Scientist: The target is a PemK-like protein: MSTAEPLAQGSIVWVEFDSRQEQGGRRPAVIVAGDDYLEVVNTRLIVVPVTSVDRGWPSRVEVTGGDLGQPSWAMTEQIRTVSRSRVVDRAGSVDAVTLRQIRTWVRDFLDRAIR

The starting nanobody, numbered sequentially, is: QVQLQESGGGLVQPGGSLRLSCAASGRTDRILGDSWFRQAPGKEREFVAVAYAASGKLFYADSVQGRFTVSRDDAKNTVYLQMNSLKPEDTAVYYCAILVLTEEISIETYWGQGTQVTVSS

Colleague: All structures and binding effects here are model predictions, so experiments might show something different.

Scientist: Binder Asp34, in CDR1, has no steady target contact. Does p.Asp34Met make a better or a worse binder?

Colleague: A better one, by prediction, and it becomes the parent. Methionine makes no steady contact either, so the contacts don't explain the gain.

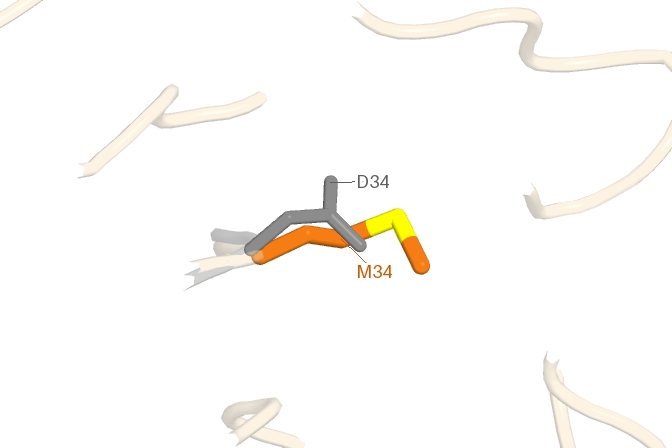
The p.Asp34Met site, old side chain gray and new orange, with no target residue (blue in other close-ups) near enough to draw. Throughout, dashed lines are the polar contacts of just the one model drawn; only those that persist from model to model count as bonds in the text.

Scientist: Nearby, Leu32 rests on target Phe109. Does p.Leu32Val leave affinity intact?

Colleague: Predicted affinity actually rises sharply, making this the parent. Valine keeps that contact, while binder Leu99 loses its own with Phe109. The shorter hydrophobic side chain may fit the ring more comfortably.

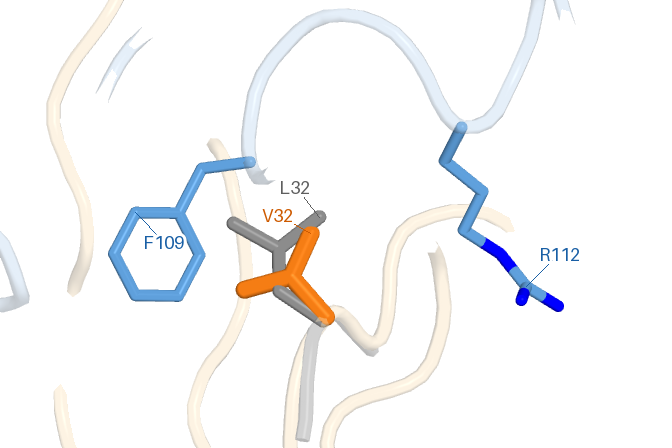
Mutation p.Leu32Val with target Phe109 and Arg112.

Scientist: In CDR3, Leu101 lies against target Leu110. Is binding better with p.Leu101Val?

Colleague: No, it is predicted to be far worse, so leucine stays. Valine only grazes target Phe109, and hydrogen bonds from binder Tyr52 and Ile105 to target Ser59 and Thr81 disappear. Valine is probably too short to reach Leu110.

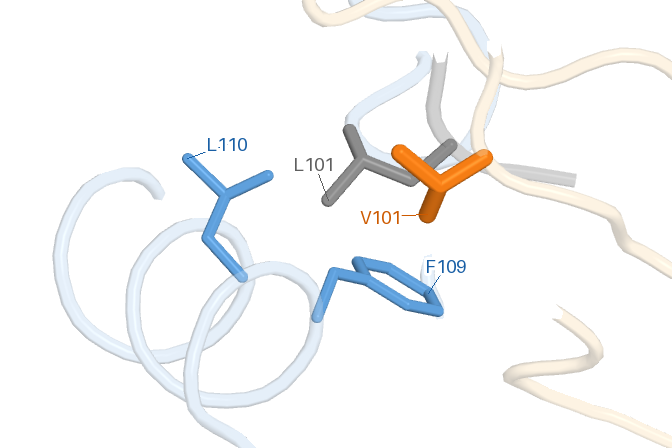
Mutation p.Leu101Val with target Phe109 and Leu110.

Scientist: Binder Asp29 has no steady contact, Ala54 in CDR2 meets target Arg112, and Glu108 in CDR3 brushes target Arg80. Does p.Asp29Ser + p.Ala54Gly + p.Glu108Asp improve complementarity?

Colleague: Yes, modelled binding improves, and all three pass into the parent. Ser29 has no steady partner, and Gly54 only skims Arg112. Binder Asp108 forms a salt bridge with Arg80, and binder Lys57 forms another with the target's own Asp108. These charge pairs may help, but no single mutation can take the credit.

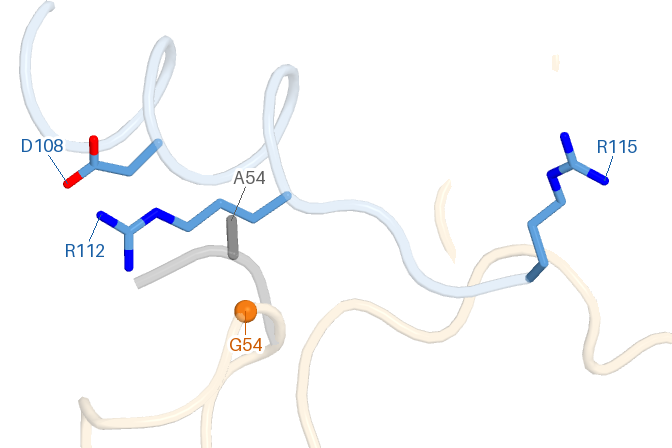
Mutation p.Ala54Gly with target Asp108, Arg112 and Arg115.

Scientist: Binder Arg30 and Ser55 graze target Ala113 and Arg112 respectively, while Leu99 sits against target Trp57 and Glu77. True or false: p.Arg30Tyr + p.Ser55Glu + p.Leu99Ile binds less well than the parent.

Colleague: True, far less well in the prediction, so the parent stands. Tyr30 has no steady contact, Glu55 brushes target Ala113 and Arg115, and Ile99 keeps leucine's partners. The binder shifts, gaining some contacts but losing Val32's packing and the salt bridges of its Glu44 and Lys57. Those losses may matter, though the responsible mutation is unclear.

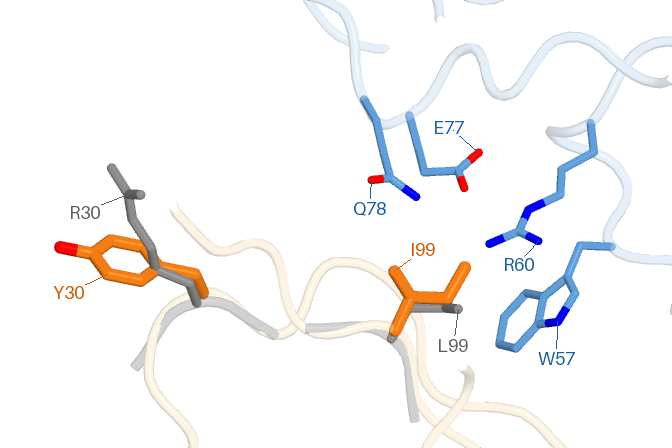
Mutations p.Leu99Ile + p.Arg30Tyr with target Trp57, Arg60, Glu77 and Gln78, the old binder overlaid on the new pose.

Scientist: Given Arg30's faint contact with target Ala113, does p.Arg30Gly alone make a better or a worse binder?

Colleague: Neither; predicted binding is comparable, and the parent stays. Glycine grazes Ala113 too, suggesting that this CDR1 arginine contributes little.

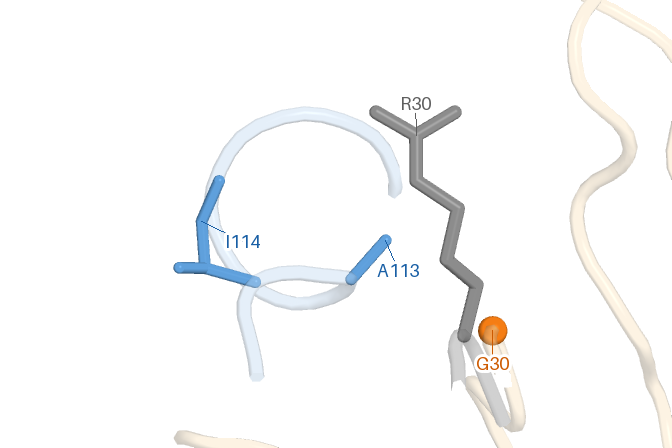
Mutation p.Arg30Gly with target Ala113 and Ile114.

Scientist: Ala53 in CDR2 leans on target Arg112. Does p.Ala53Val preserve affinity?

Colleague: Yes, computed affinity is about the same, and the parent is kept. Valine lightly touches target Ala113 and Ile114. Target Asp108 gains packing from binder Ser55 but loses its salt bridge, and binder Arg30 approaches the likewise positive Arg112. These changes may be minor or cancel out.

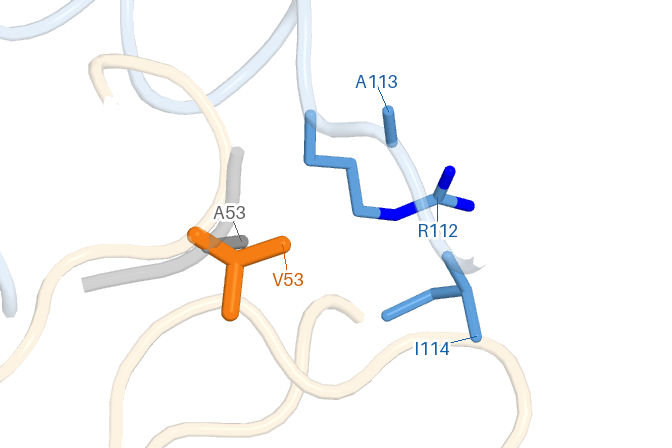
Mutation p.Ala53Val with target Arg112, Ala113 and Ile114.

Scientist: Tyr52 in CDR2 nestles against target Trp57, Trp105 and Phe109 and hydrogen-bonds to Ser59. Binder Ser55 skims target Arg112, and Leu101 contacts target Leu110 and Ala113. Is binding better with p.Tyr52Pro + p.Ser55Gly + p.Leu101Ala?

Colleague: No, the prediction is far worse, and the design is dropped. The binder cannot be placed reliably, so its contacts are unknown. Losing both the aromatic ring and leucine's reach could be costly, but the effects can't be separated.

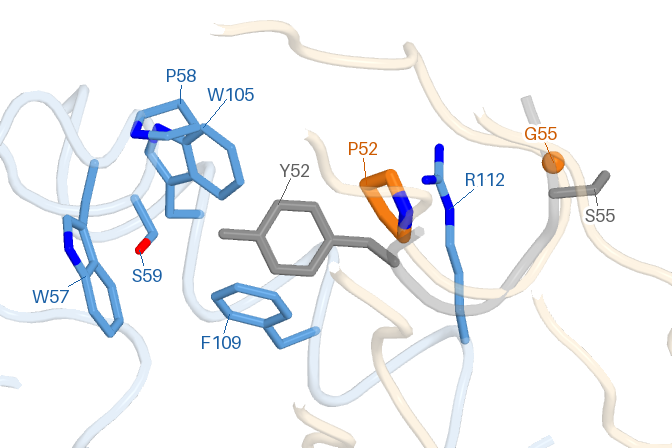
Mutations p.Tyr52Pro + p.Ser55Gly with target Trp57, Pro58, Ser59, Trp105, Phe109 and Arg112.

Scientist: Ile107 in CDR3 fits against target Glu77, Ile79 and Phe109, with backbone hydrogen bonds to Ile79 and Arg80. Does p.Ile107Tyr improve the fit?

Colleague: No, modelled binding worsens greatly, so isoleucine stays. In a shifted pose, tyrosine meets target Arg27, Thr51 and Met75, and its backbone bonds to Arg60. Binder Glu44 loses its salt bridge, and Leu101 leaves target Leu110. The ring probably doesn't suit the space isoleucine fills.

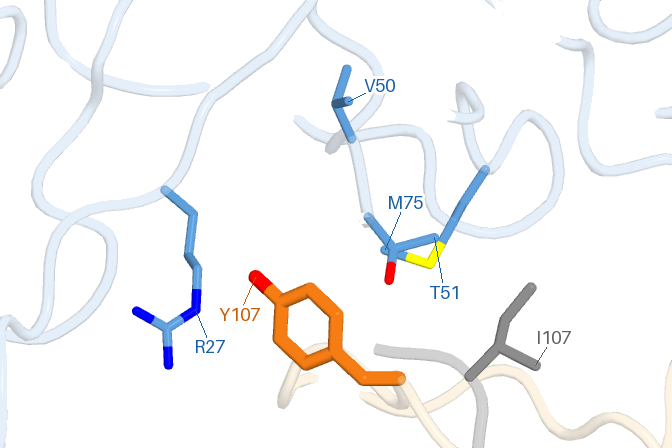
Mutation p.Ile107Tyr with target Arg27, Val50, Thr51 and Met75, the old binder overlaid on the new pose.

Scientist: Ser106 in CDR3 lies against target Arg80 and hydrogen-bonds to Thr81's backbone. Binder Arg30 grazes target Ala113, and Tyr52 engages the target's aromatic patch. True or false: p.Arg30Val + p.Tyr52Glu + p.Ser106Val weakens binding.

Colleague: True, predicted binding is far weaker, and the parent remains. No trustworthy pose emerges. A carboxylate among aromatic rings is a plausible cause, though the other mutations may contribute.

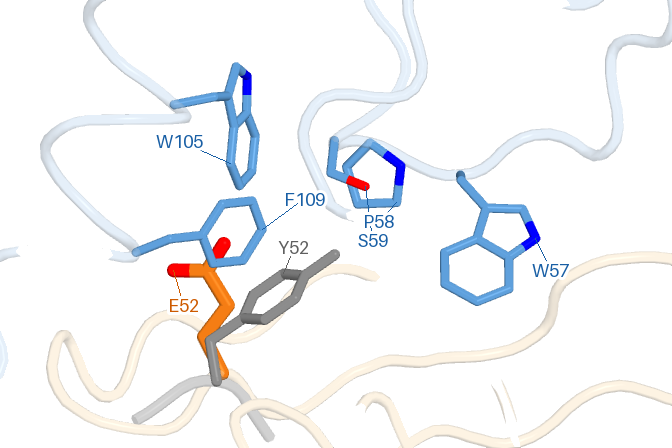
Mutation p.Tyr52Glu with target Trp57, Pro58, Ser59, Trp105 and Phe109.

Scientist: Binder Val32 contacts target Phe109, Gly54 skims target Arg112, and Leu99 meets target Trp57 and Glu77. Is p.Val32Ile + p.Gly54Ile + p.Leu99Gly a better or a worse binder?

Colleague: A far worse one, as computed, and it is set aside. Its placement is too uncertain to read contacts. Added bulk at 32 and 54 might crowd the interface, while glycine at 99 might leave a cavity.

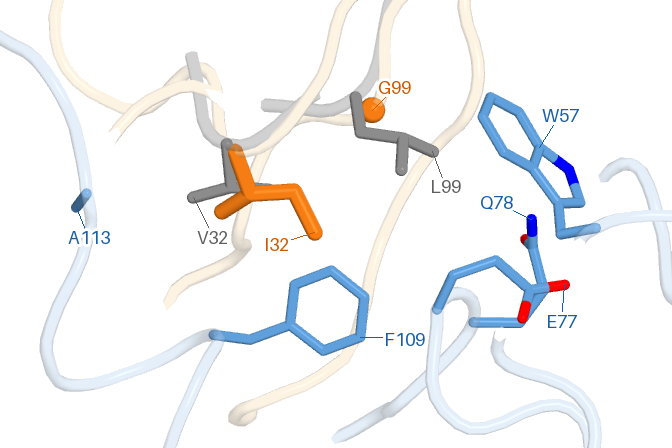
Mutations p.Leu99Gly + p.Val32Ile with target Trp57, Glu77, Gln78, Phe109 and Ala113, the variant overlaid on the parent's pose.

Scientist: Back to binder Ser106, beside target Arg80 and Thr81. Does p.Ser106Asn leave affinity intact?

Colleague: Yes, expected affinity holds, and the parent is unchanged. Asparagine keeps both the packing and the hydrogen bond, so another small polar residue seems to serve. Binder Ile105 trades target Ile46 for Ile79.

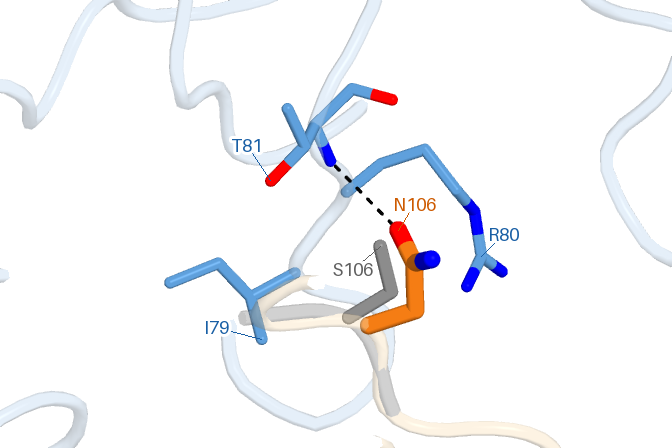
Mutation p.Ser106Asn with target Ile79, Arg80 and Thr81.

Scientist: Binder Leu101 rests on target Leu110 and Ala113. Does the design bind better with p.Leu101Phe?

Colleague: No, far worse by prediction, so leucine is retained. There is no dependable pose to inspect. Since valine also fares badly, this spot probably needs leucine's size and shape as well as its hydrophobicity.

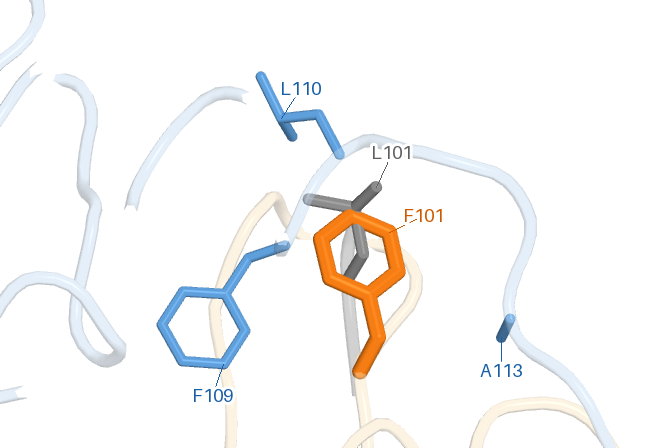
Mutation p.Leu101Phe with target Phe109, Leu110 and Ala113.

Scientist: Does p.Ser106Pro improve complementarity where serine contacts target Arg80 and Thr81?

Colleague: No, computed binding falls steeply, and serine stays. The binder moves, setting proline against target Phe17, Arg27 and Pro49, with a backbone hydrogen bond to Arg27. Binder Val32 and Tyr52 lose target Phe109 and Trp57 respectively. Unlike serine or asparagine, proline cannot donate a hydrogen bond, and its rigid ring may distort the loop.

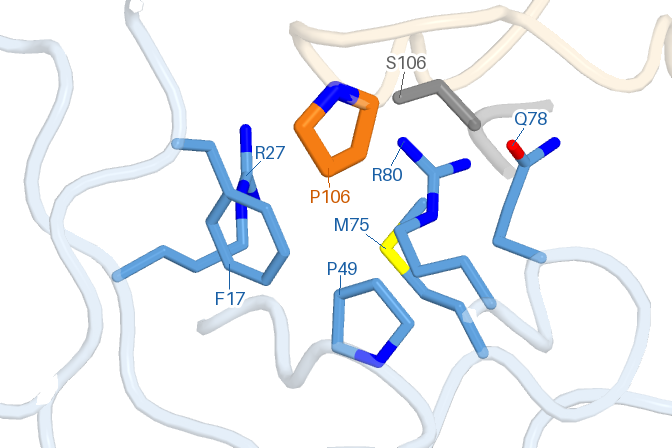
Mutation p.Ser106Pro with target Phe17, Arg27, Pro49, Met75, Gln78 and Arg80, the old binder overlaid on the new pose.

Scientist: Binder Gly54 hardly reaches target Arg112. True or false: p.Gly54Trp binds less well than the parent.

Colleague: True, predicted binding is weaker, so glycine remains. Tryptophan covers target Trp105, Asp108 and Phe109, and binder Leu99 regains Phe109. However, binder Ser35 and Tyr52 lose target Trp57, and Tyr52 loses its bond to target Ser59's backbone. The new packing may displace more valuable contacts.

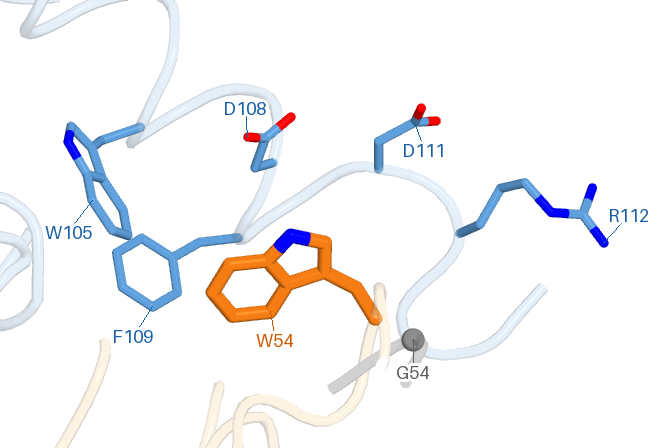
Mutation p.Gly54Trp with target Trp105, Asp108, Phe109, Asp111 and Arg112.

Scientist: Binder Ile107 sits among target Glu77, Ile79 and Phe109. Does p.Ile107Leu make a better or a worse binder?

Colleague: A far worse one is predicted, and it isn't kept. No reliable pose is available to explain why. With tyrosine also unfavorable, isoleucine's branching near the backbone may matter, both for fit and for holding the chain extended.

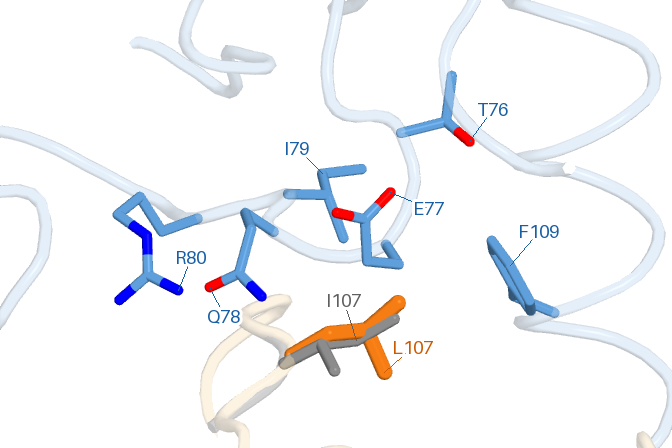
Mutation p.Ile107Leu with target Thr76, Glu77, Gln78, Ile79, Arg80 and Phe109.

Scientist: Which design is best overall?

Colleague: The one carrying p.Asp29Ser + p.Leu32Val + p.Asp34Met + p.Ala54Gly + p.Glu108Asp. It is predicted to bind far better than the start, with a confidently modelled interface.

Its sequence is: QVQLQESGGGLVQPGGSLRLSCAASGRTSRIVGMSWFRQAPGKEREFVAVAYAGSGKLFYADSVQGRFTVSRDDAKNTVYLQMNSLKPEDTAVYYCAILVLTEEISIDTYWGQGTQVTVSS

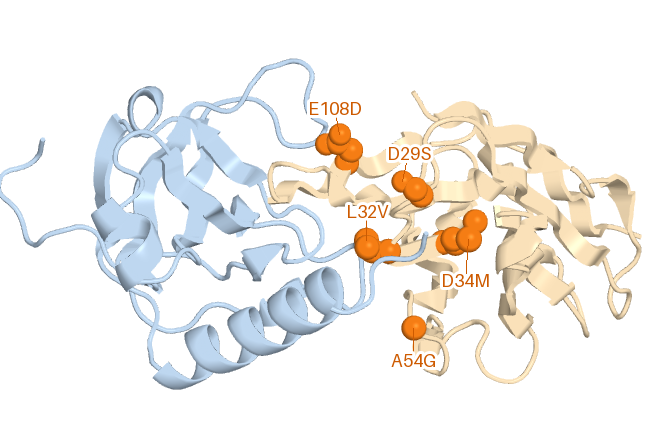
The final complex, target pale blue and binder pale orange, with side chains that differ from the start as orange spheres.

Scientist: What does this target want from a binder?

Colleague: The predictions favor a CDR3 that hydrogen-bonds along target Ile79 to Thr81, with isoleucine at binder position 107, serine or asparagine at 106, and leucine at 101 reaching target Leu110. The target's aromatic patch suits a compact valine at 32 and apparently tyrosine at 52, though that tyrosine is only ever replaced alongside other residues. Framework Phe37 and Phe47 add packing around target Trp57 and Pro58.

Methionine at 34 is favored for unclear reasons, and binder Glu44, Lys57 and Asp108 offer opposite charges to target Arg55, Asp108 and Arg80. Binder positions 30 and 53 tolerate some change. The predictions argue against proline at 106, tryptophan at 54, and even conservative-looking hydrophobic swaps at 101 and 107.